# Fitting a helical minibinder to a VapC9 PIN-like domain

A surface made largely of loops poses an awkward chemical problem. On this VapC9 PIN-like domain-containing protein from the TACK group, nonpolar side chains lie among charged residues and stretches of backbone. A binder has to cover the greasy parts while replacing the water it displaces from the polar ones. All structures and binding outcomes here are computer predictions, not measurements.

Target sequence: MGETGLLVVLDTSILMLAVEHGIDLFGEISRLVPMLHKCVVLTSVYNELNNMSKSKSNKEKLLARAALKMVSKCEIVNFKENEGADDSILEFAKNNFRKVIVATNDAELRRKLRMLSIPVIYIRESNYLEMDGEVSW

Starting binder, 90 residues: QDYFDDAGEKLGNVEALEQALFYLYMEFRNAKRKDVSKMLRKVRKAKRIYKEALRAAEKEGSPSSEESAKYLRQGYDLLDRMERRLARLQ

This is the structural model for those sequences.
């Protein structure tokens, strides 16, 4: 079976919120996914963060610069760079079915991913990460 | 869906085993009481596969197989905990 294994794809929203709220993003992901995985940022998301790091808004600029430091711990994957970030993430997840978990706080993207049965990680209570579909035993 | 049906193809591929383990774990988290016997069979199968893969990695003894063995031990321990919880519900 394939050489890539399990991939956790991060979007702009979860990176920016994690920075804003001081969340240990990678530690929380490892808690929720206690298996070997790689954190991935698609070039569409990387480009969004770069643009935001040059924003006229001082808050957005500073948060994006901090988010880019988090991205240095991820594998950057070139995939459909000319599409919007949401569309590239959806297509990447479809092309890598059963290999991908997506970390996002964008409600519309989360809805679309859940319709495709793709697991979603998100920040809850501005405090910690949670994974969609949890059922207590 | 049994993610461990082709175990022989996965024994030397810790990434594939860990991917399969994630989806078994997700199924375990979502399982209902009516599914306990089915889940227990799947978890026990996965435990046997992890134990076999771990022994193979330990025999090889290379730096890369030692790294794989760490993940395989962690996965085996998780499967063991899942098994114990399922067994209590039978």
């Amino acid at each position: 079976m394939g050489e890539t294994g399990l991939l956790v794809v991060l979007d702009t929203s979860i990176l920016m919120l994690a920075v804003e709220h001081g969340i240990d993003l990678f530690g929380e992901i490892s808690r929720l996914v206690p298996m070997l995985h790689k954190c991935v940022v698609l070039t569409s998301v990387y480009n969004e963060l770069n643009n935001m790091s040059k924003s006229k808004s001082n808050k957005e600029k500073l948060l994006a610069r901090a988010a880019l430091k988090m991205v240095s711990k991820c594998e950057i994957v070139n995939f459909k760079e000319n599409e919007g970030a949401d569309d590239s993430i959806l297509e990447f997840a479809k092309n890598n079915f059963r290999k991908v978990i997506v970390a996002t706080n964008d409600a519309e993207l989360r809805r679309k991913l859940r319709m495709l049965s793709i697991p979603v990680i998100y920040i809850r209570e501005s405090n910690y990460l949670e994974m969609d579909g949890e059922v207590s035993w | 869906q049994d993610y461990f049906d082709d175990a022989g193809e996965k024994l030397g591929n810790v990434e594939a085993l860990e991917q399969a383990l994630f989806y078994l774990y997700m199924e375990f988290r979502n399982a209902k009481r009516k599914d306990v016997s089915k889940m227990l069979r799947k978890v026990r199968k996965a435990k046997r596969i992890y134990k076999e893969a771990l022994r193979a990695a330990e025999k090889e003894g290379s730096p890369s197989s030692e790294e794989s063995a760490k993940y395989l031990r962690q996965g085996y321990d998780l499967l063991d905990r899942m098994e114990r919880r399922l067994a209590r519900l039978q």

The starting binder is the first baseline. Its helix 2 supplies much of the interface, running past target Met35, Leu36, Arg98 and Met131, while residues in and around helices 3 and 4 meet target Trp137. Every mutation is in the binder, and each variant is compared with the current baseline, the best design up to that point.

## Variant 1: Lys32 to Tyr and Leu89 to Phe

As a result of Lys32 to Tyr and Leu89 to Phe, predicted affinity decreases sharply. In the baseline, binder Lys32 grazes target Trp137 from a loop, and Leu89 packs against the same tryptophan from helix 4. The variant has no reliable bound structure. Two new rings may crowd this region, but their effects cannot be separated. Neither is kept.

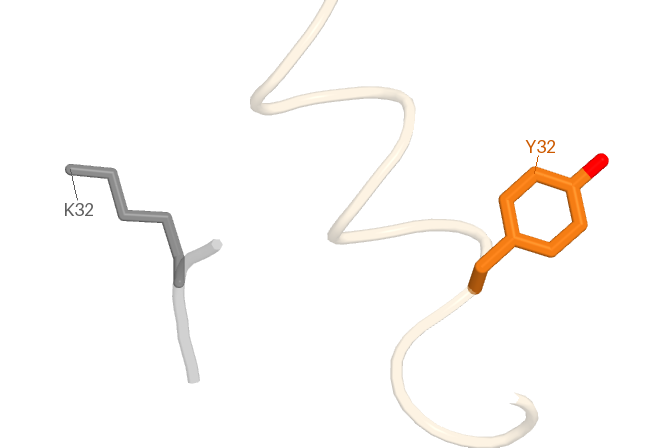
Lys32 to Tyr, overlaid on the earlier pose, with the old side chain gray and the new one orange; target residues are blue in the close-ups, though none is near enough to appear here. Each close-up shows one of several predicted models, with close polar atoms joined by dashes; the discussion ignores those that don't recur across predictions.

## Variant 2: Phe22 to Leu

Annotation for Phe22 to Leu: strongly affinity-reducing in the prediction. Binder Phe22, on helix 2, sits against a nonpolar cluster of target Leu6, Val33, Met35, Ile101, Pro119 and Met131. With leucine, the complex cannot be modelled with confidence. Leucine is also hydrophobic, so the likely requirement is the size and flat shape of a ring that can span the cluster. Phe22 stays.

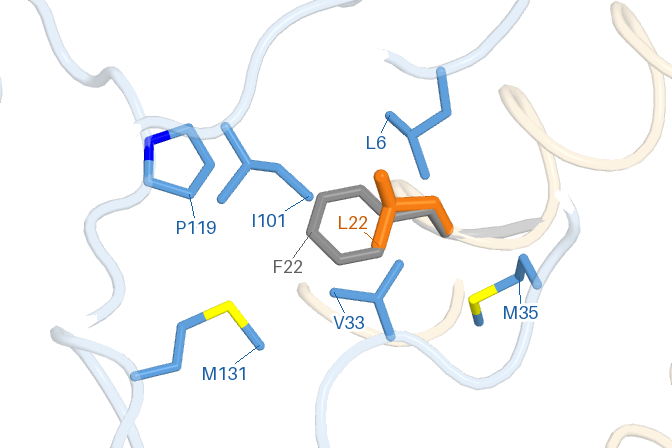
Phe22 to Leu, overlaid on the earlier pose, with target Leu6, Val33, Met35, Ile101, Pro119 and Met131.

## Variant 3: Glu15 to Ser

Note re Glu15 to Ser: improves predicted affinity for the target. Binder Glu15, on helix 2, only brushes target Glu3, Thr4, Gly5 and Leu36. Serine packs against Glu3, hydrogen-bonds to it through its own backbone, and bonds to the backbone of Thr4 and Gly5. Binder Gln19 also moves its hydrogen bond from the backbone of target Arg98 to that of Gly5.

A short, neutral side chain plausibly lets the target's N-terminal loop approach and removes repulsion from its Glu3. Ser15 is carried forward into the new baseline.

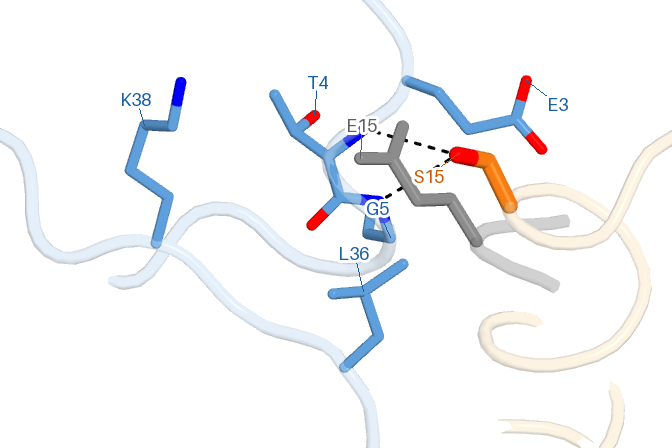
Glu15 to Ser, with target Glu3, Thr4, Gly5, Leu36 and Lys38.

## Variant 4: Glu18 to Asp and Lys38 to Gly

With Glu18 to Asp and Lys38 to Gly, computed affinity falls steeply. Binder Glu18, on helix 2, packs against target Met35 and Leu36 and hydrogen-bonds to the Leu36 backbone. Aspartate, one carbon shorter, loses the bond and hardly reaches either residue. Binder Gln19 loses its bond to target Gly5 and Tyr25 its packing on target Met35, although Leu78 gains contact with target Pro34.

Binder position 38 has no steady target contact with either residue, but glycine could loosen helix 3, so the shorter acid may not explain the whole loss. Both mutations are dropped.

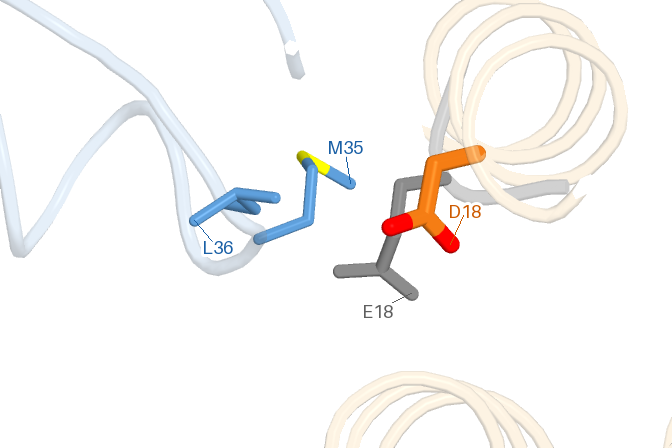
Glu18 to Asp, with target Met35 and Leu36.

## Variant 5: Gln1 to Asn

Annotation for Gln1 to Asn: about affinity-neutral, as modelled. Gln1, at the binder's N-terminal tip, makes glancing contact with target Arg98 and Trp137, and asparagine makes no lasting contact. Such marginal contacts seem to contribute little. The baseline keeps Gln1.

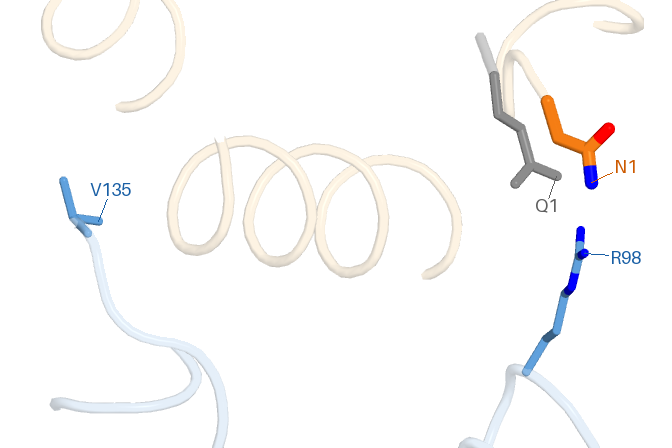
Gln1 to Asn, with target Arg98 and Val135.

## Variant 6: Glu18 to Gln

Note re Glu18 to Gln: greatly weakens predicted affinity for the target. Glutamine matches glutamate in length, yet it loses the bond to the target Leu36 backbone and only skims Met35 and Leu36. Binder Ser15 and Gln19 lose their bonds to target Gly5, and Tyr23 leaves target Pro119. A new bond from binder Asn30 to the target Glu134 backbone and packing of Leu78 on target Pro34 do not compensate.

This single mutation suggests that reach is not enough. A charged carboxylate is a stronger acceptor for a backbone NH than an amide, and it may hold the neighboring contacts in register. Glu18 stays.

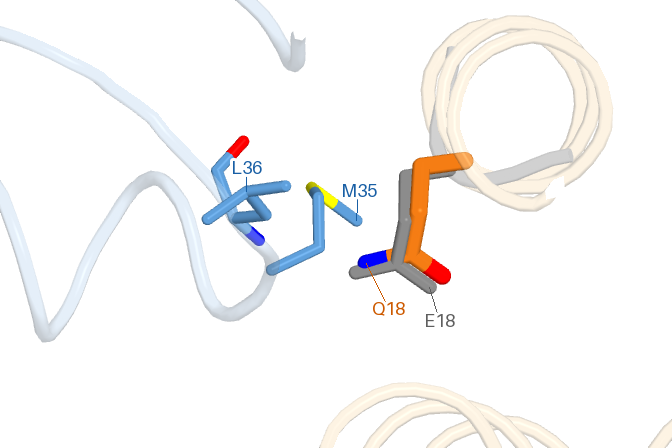
Glu18 to Gln, with target Met35 and Leu36.

## Variant 7: Glu18 to Gln and Asn30 to Gln

As a result of Glu18 to Gln and Asn30 to Gln, expected affinity drops sharply. Binder Gln18 again lacks the bond to target Leu36, and Ser15 and Gln19 again release target Gly5. Farther along helix 2, Asn30 has only slight contact with target Glu134, whereas Gln30 packs on target Gly133. Binder Phe28 and Leu78 pick up target Val135 and Pro34, respectively.

These additions do not offset the loss already seen with Gln18 alone. The baseline is unchanged.

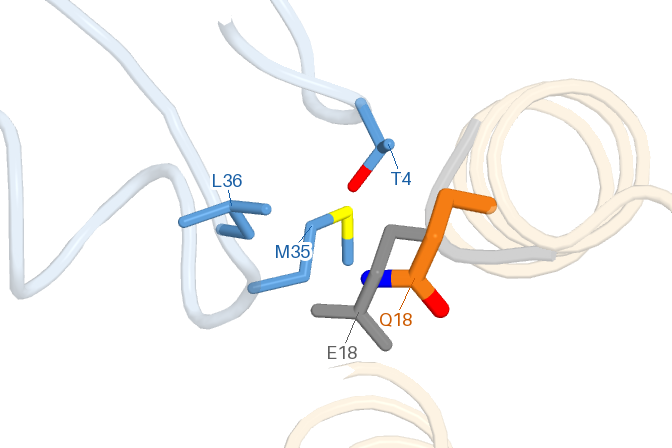
Glu18 to Gln, with target Thr4, Met35 and Leu36.

## Variant 8: Tyr71 to Phe

Annotation for Tyr71 to Phe: predicted to be affinity-reducing. Binder Tyr71 packs on target Leu36 from helix 4. Phenylalanine keeps that contact and adds target Met1, which binder Glu67 now also touches. The contacts do not explain why removing the hydroxyl is unfavorable. Tyr71 is retained.

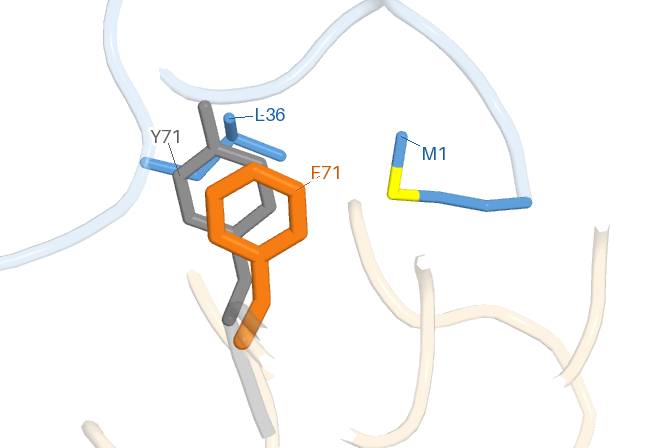
Tyr71 to Phe, with target Met1 and Leu36.

## Variant 9: Gln19 to Leu and Glu66 to Arg

Note re Gln19 to Leu and Glu66 to Arg: severely weakens computed affinity for the target. Binder Gln19 hydrogen-bonds to the target Gly5 backbone and packs on target Leu6 and Lys99, while Glu66 on helix 4 has no persistent target contact. No dependable pose emerges for the variant.

A leucine side chain cannot make that hydrogen bond, which is a plausible cause, though the charge reversal at position 66 may contribute. Neither mutation is kept.

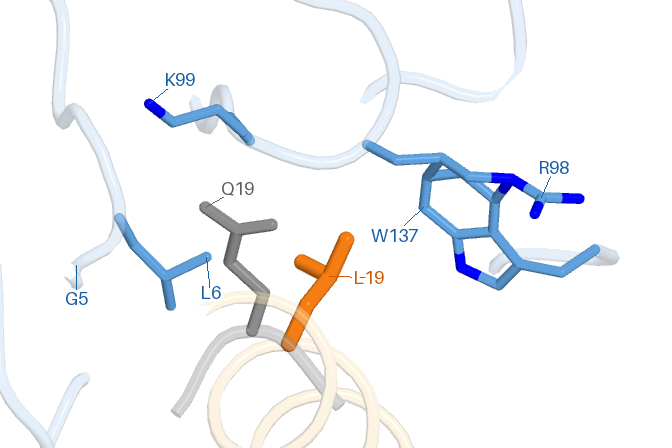
Gln19 to Leu, with target Gly5, Leu6, Arg98, Lys99 and Trp137.

## Variant 10: Tyr3 to Phe and Asn30 to Tyr

As a result of Tyr3 to Phe and Asn30 to Tyr, predicted affinity increases. In the binder's N-terminal loop, Phe3 packs on target Arg98 just as Tyr3 does. On helix 2, where Asn30 only grazes target Glu134, Tyr30 packs along target Gly133 and Glu134 and hydrogen-bonds to the Met131 backbone.

Tyrosine offers a flat face for a glycine-containing loop and a hydroxyl able to reach backbone groups. The new contacts make it the likelier contributor, but neither mutation is tested alone. Both join Ser15 in the new baseline.

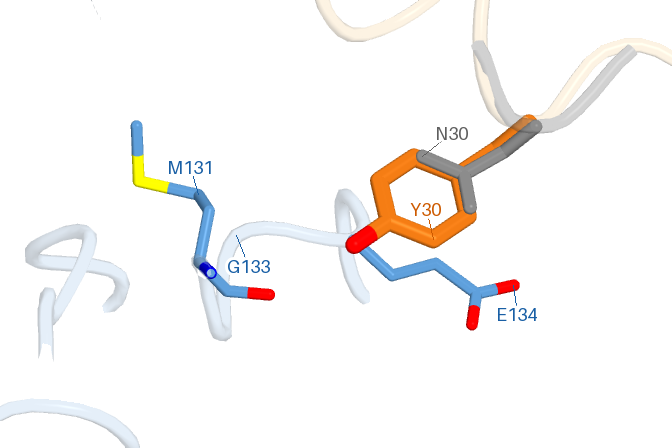
Asn30 to Tyr, with target Met131, Gly133 and Glu134.

## Variant 11: Leu78 to Val

Annotation for Leu78 to Val: affinity-reducing, by prediction. From helix 4, binder Leu78 lightly touches target Pro34 and Met35, and valine keeps only the touch on Pro34. That is a small change in contact, so valine's lower helix propensity or poorer packing within the binder may also matter. Leu78 stays.

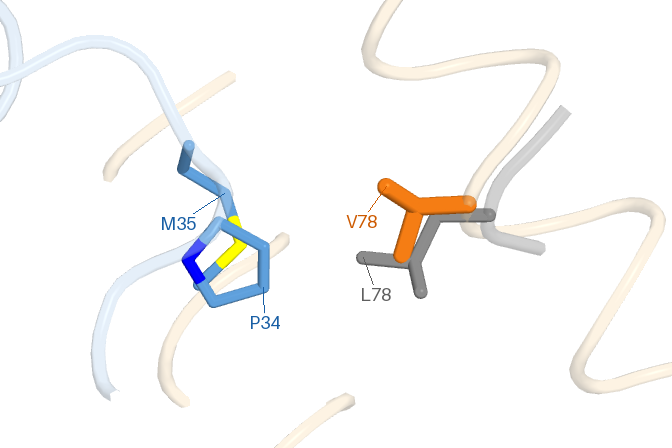
Leu78 to Val, with target Pro34 and Met35.

## Variant 12: Glu18 to Arg and Leu21 to Ile

Note re Glu18 to Arg and Leu21 to Ile: greatly weakens modelled affinity for the target. In the baseline, both helix 2 residues pack on target Met35, and Glu18 bonds to the target Leu36 backbone. The variant's placement is too uncertain to assign contacts.

Arginine replaces an acceptor with a bulky, positive donor, consistent with a need for glutamate here. Isoleucine's branch near the backbone could also disturb the packing on Met35. Both are discarded.

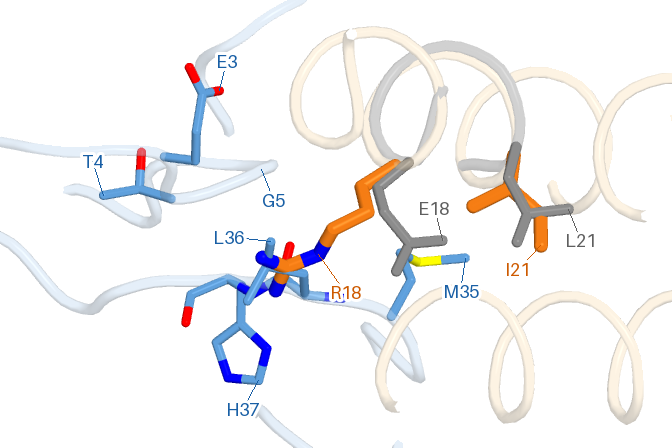
Glu18 to Arg and Leu21 to Ile, overlaid on the earlier pose, with target Glu3, Thr4, Gly5, Met35, Leu36 and His37.

## Variant 13: Phe22 to Gln

As a result of Phe22 to Gln, predicted affinity falls heavily. In this baseline, binder Phe22 covers target Leu6, Met35, Ile101, Pro119 and Met131. Glutamine yields no credible bound arrangement. Like leucine it lacks the broad ring, and it would also bring a polar amide into a nonpolar cluster. Phe22 is retained.

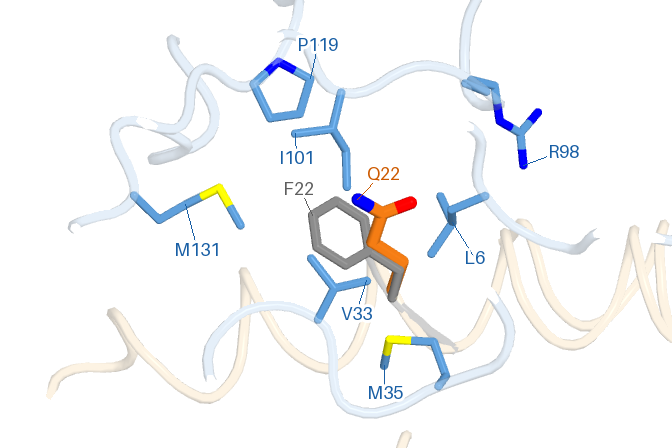
Phe22 to Gln, overlaid on the earlier pose, with target Leu6, Val33, Met35, Arg98, Ile101, Pro119 and Met131.

## Variant 14: Glu18 to Gln and Tyr30 to Gln

Annotation for Glu18 to Gln and Tyr30 to Gln: expected to be strongly affinity-reducing. The mutations replace the binder side chains that bond to the backbone of target Leu36 and Met131, respectively, and remove the ring lying along target Gly133 and Glu134. The complex is no longer modelled reliably. Since Gln18 alone causes a large predicted loss, the cost of Gln30 remains unknown. The baseline stands.

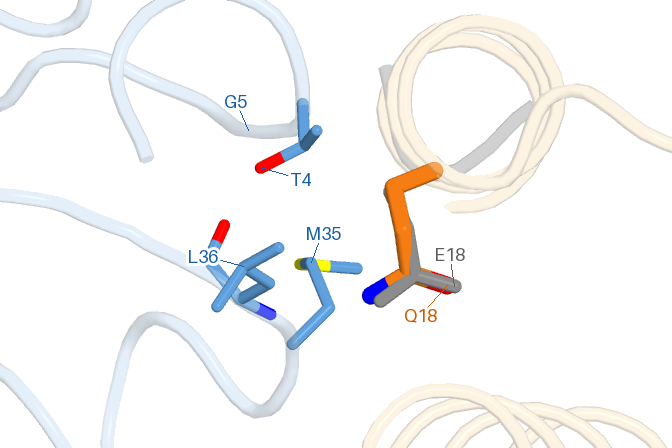
Glu18 to Gln, with target Thr4, Gly5, Met35 and Leu36.

## Variant 15: Phe3 to Asp and Val14 to Met

Note re Phe3 to Asp and Val14 to Met: sharply weakens predicted affinity for the target. Binder Phe3 packs on target Arg98, and Val14 on helix 2 just reaches target Leu36. The variant finds no trustworthy pose.

Aspartate might seem a natural partner for arginine, but it gives up the ring surface against which that long side chain can lie. The larger methionine could also interfere near target Leu36. Neither is adopted.

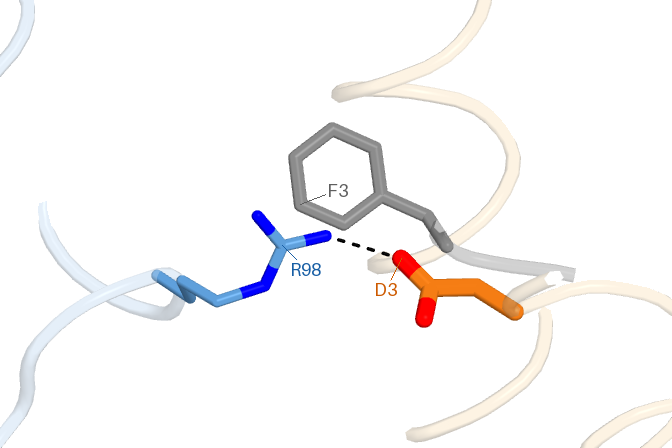
Phe3 to Asp, with target Arg98.

## Variant 16: Tyr23 to Ile

As a result of Tyr23 to Ile, computed affinity decreases steeply. Binder Tyr23, beside Phe22 on helix 2, packs on target Arg98 and Pro119. With isoleucine, the binding geometry is unresolved. Aromatic rings pack well against both arginine and proline, and a shorter, branched side chain probably cannot bridge the two. Tyr23 stays.

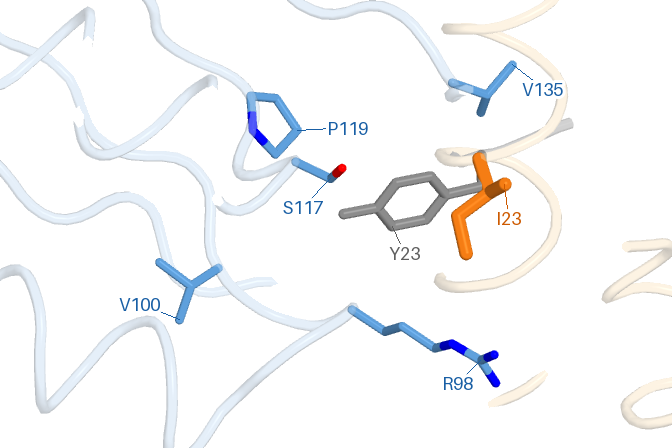
Tyr23 to Ile, with target Arg98, Val100, Ser117, Pro119 and Val135.

## Variant 17: Phe3 to Asn and Asn13 to Lys

Annotation for Phe3 to Asn and Asn13 to Lys: strongly affinity-reducing, as predicted. Binder Phe3 rests on target Arg98, while Asn13, in the loop before helix 2, brushes target Glu3. Lysine could in principle pair with that glutamate, but no convincing complex forms in the prediction.

Both small polar replacements at position 3 accompany large predicted losses. This suggests that the ring matters, although each comes with a second mutation. The baseline is kept.

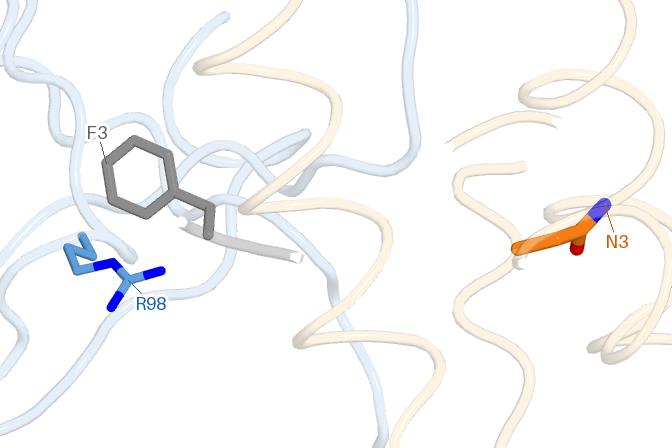
Phe3 to Asn, overlaid on the earlier pose, with target Arg98.

## The resulting design

The best design is variant 10, which carries Tyr3 to Phe, Glu15 to Ser and Asn30 to Tyr. It is predicted to bind better than the starting binder, with a confidently modelled interface. The initial packing on target Trp137 is no longer among its main contacts.

Final binder: QDFFDDAGEKLGNVSALEQALFYLYMEFRYAKRKDVSKMLRKVRKAKRIYKEALRAAEKEGSPSSEESAKYLRQGYDLLDRMERRLARLQ

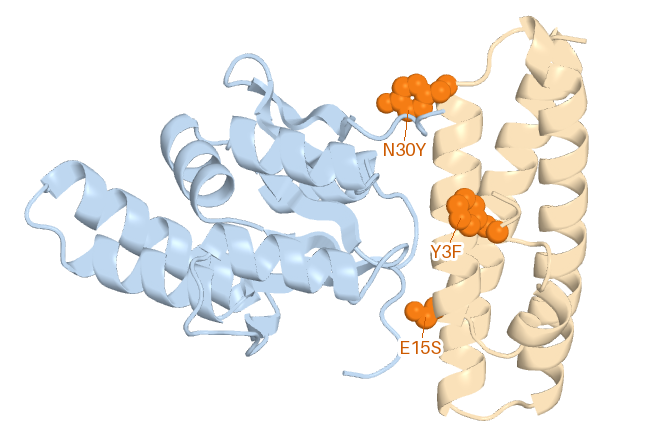
The final complex, with the target pale blue, the binder pale orange and the side chains that differ from the start as orange spheres.

## What this target wants from a binder

The predictions favor an interface carried by helix 2, with aromatic packing supported by hydrogen bonds to the target backbone. Single mutations support Phe22 on the target's nonpolar cluster around Leu6, Met35, Ile101, Pro119 and Met131, and Tyr23 across target Arg98 and Pro119. They also support the carboxylate of Glu18 at the target Leu36 backbone, and a small, neutral Ser15 beside target Glu3 and Gly5. On helix 4, Tyr71 and Leu78 are preferred to the alternatives tried.

Paired mutations give more tentative support to Gln19 at target Gly5, Tyr30 along target Met131 to Glu134, and a ring at binder position 3 against target Arg98. Binder Leu21, Tyr25 and Met26 add packing on the target's methionines, but none is tested alone.

The predictions disfavor giving up the rings at binder positions 22 and 23, or replacing Glu18, even with its amide. They also caution against judging a mutation by its added contacts, since several variants gain peripheral contacts and still lose predicted affinity.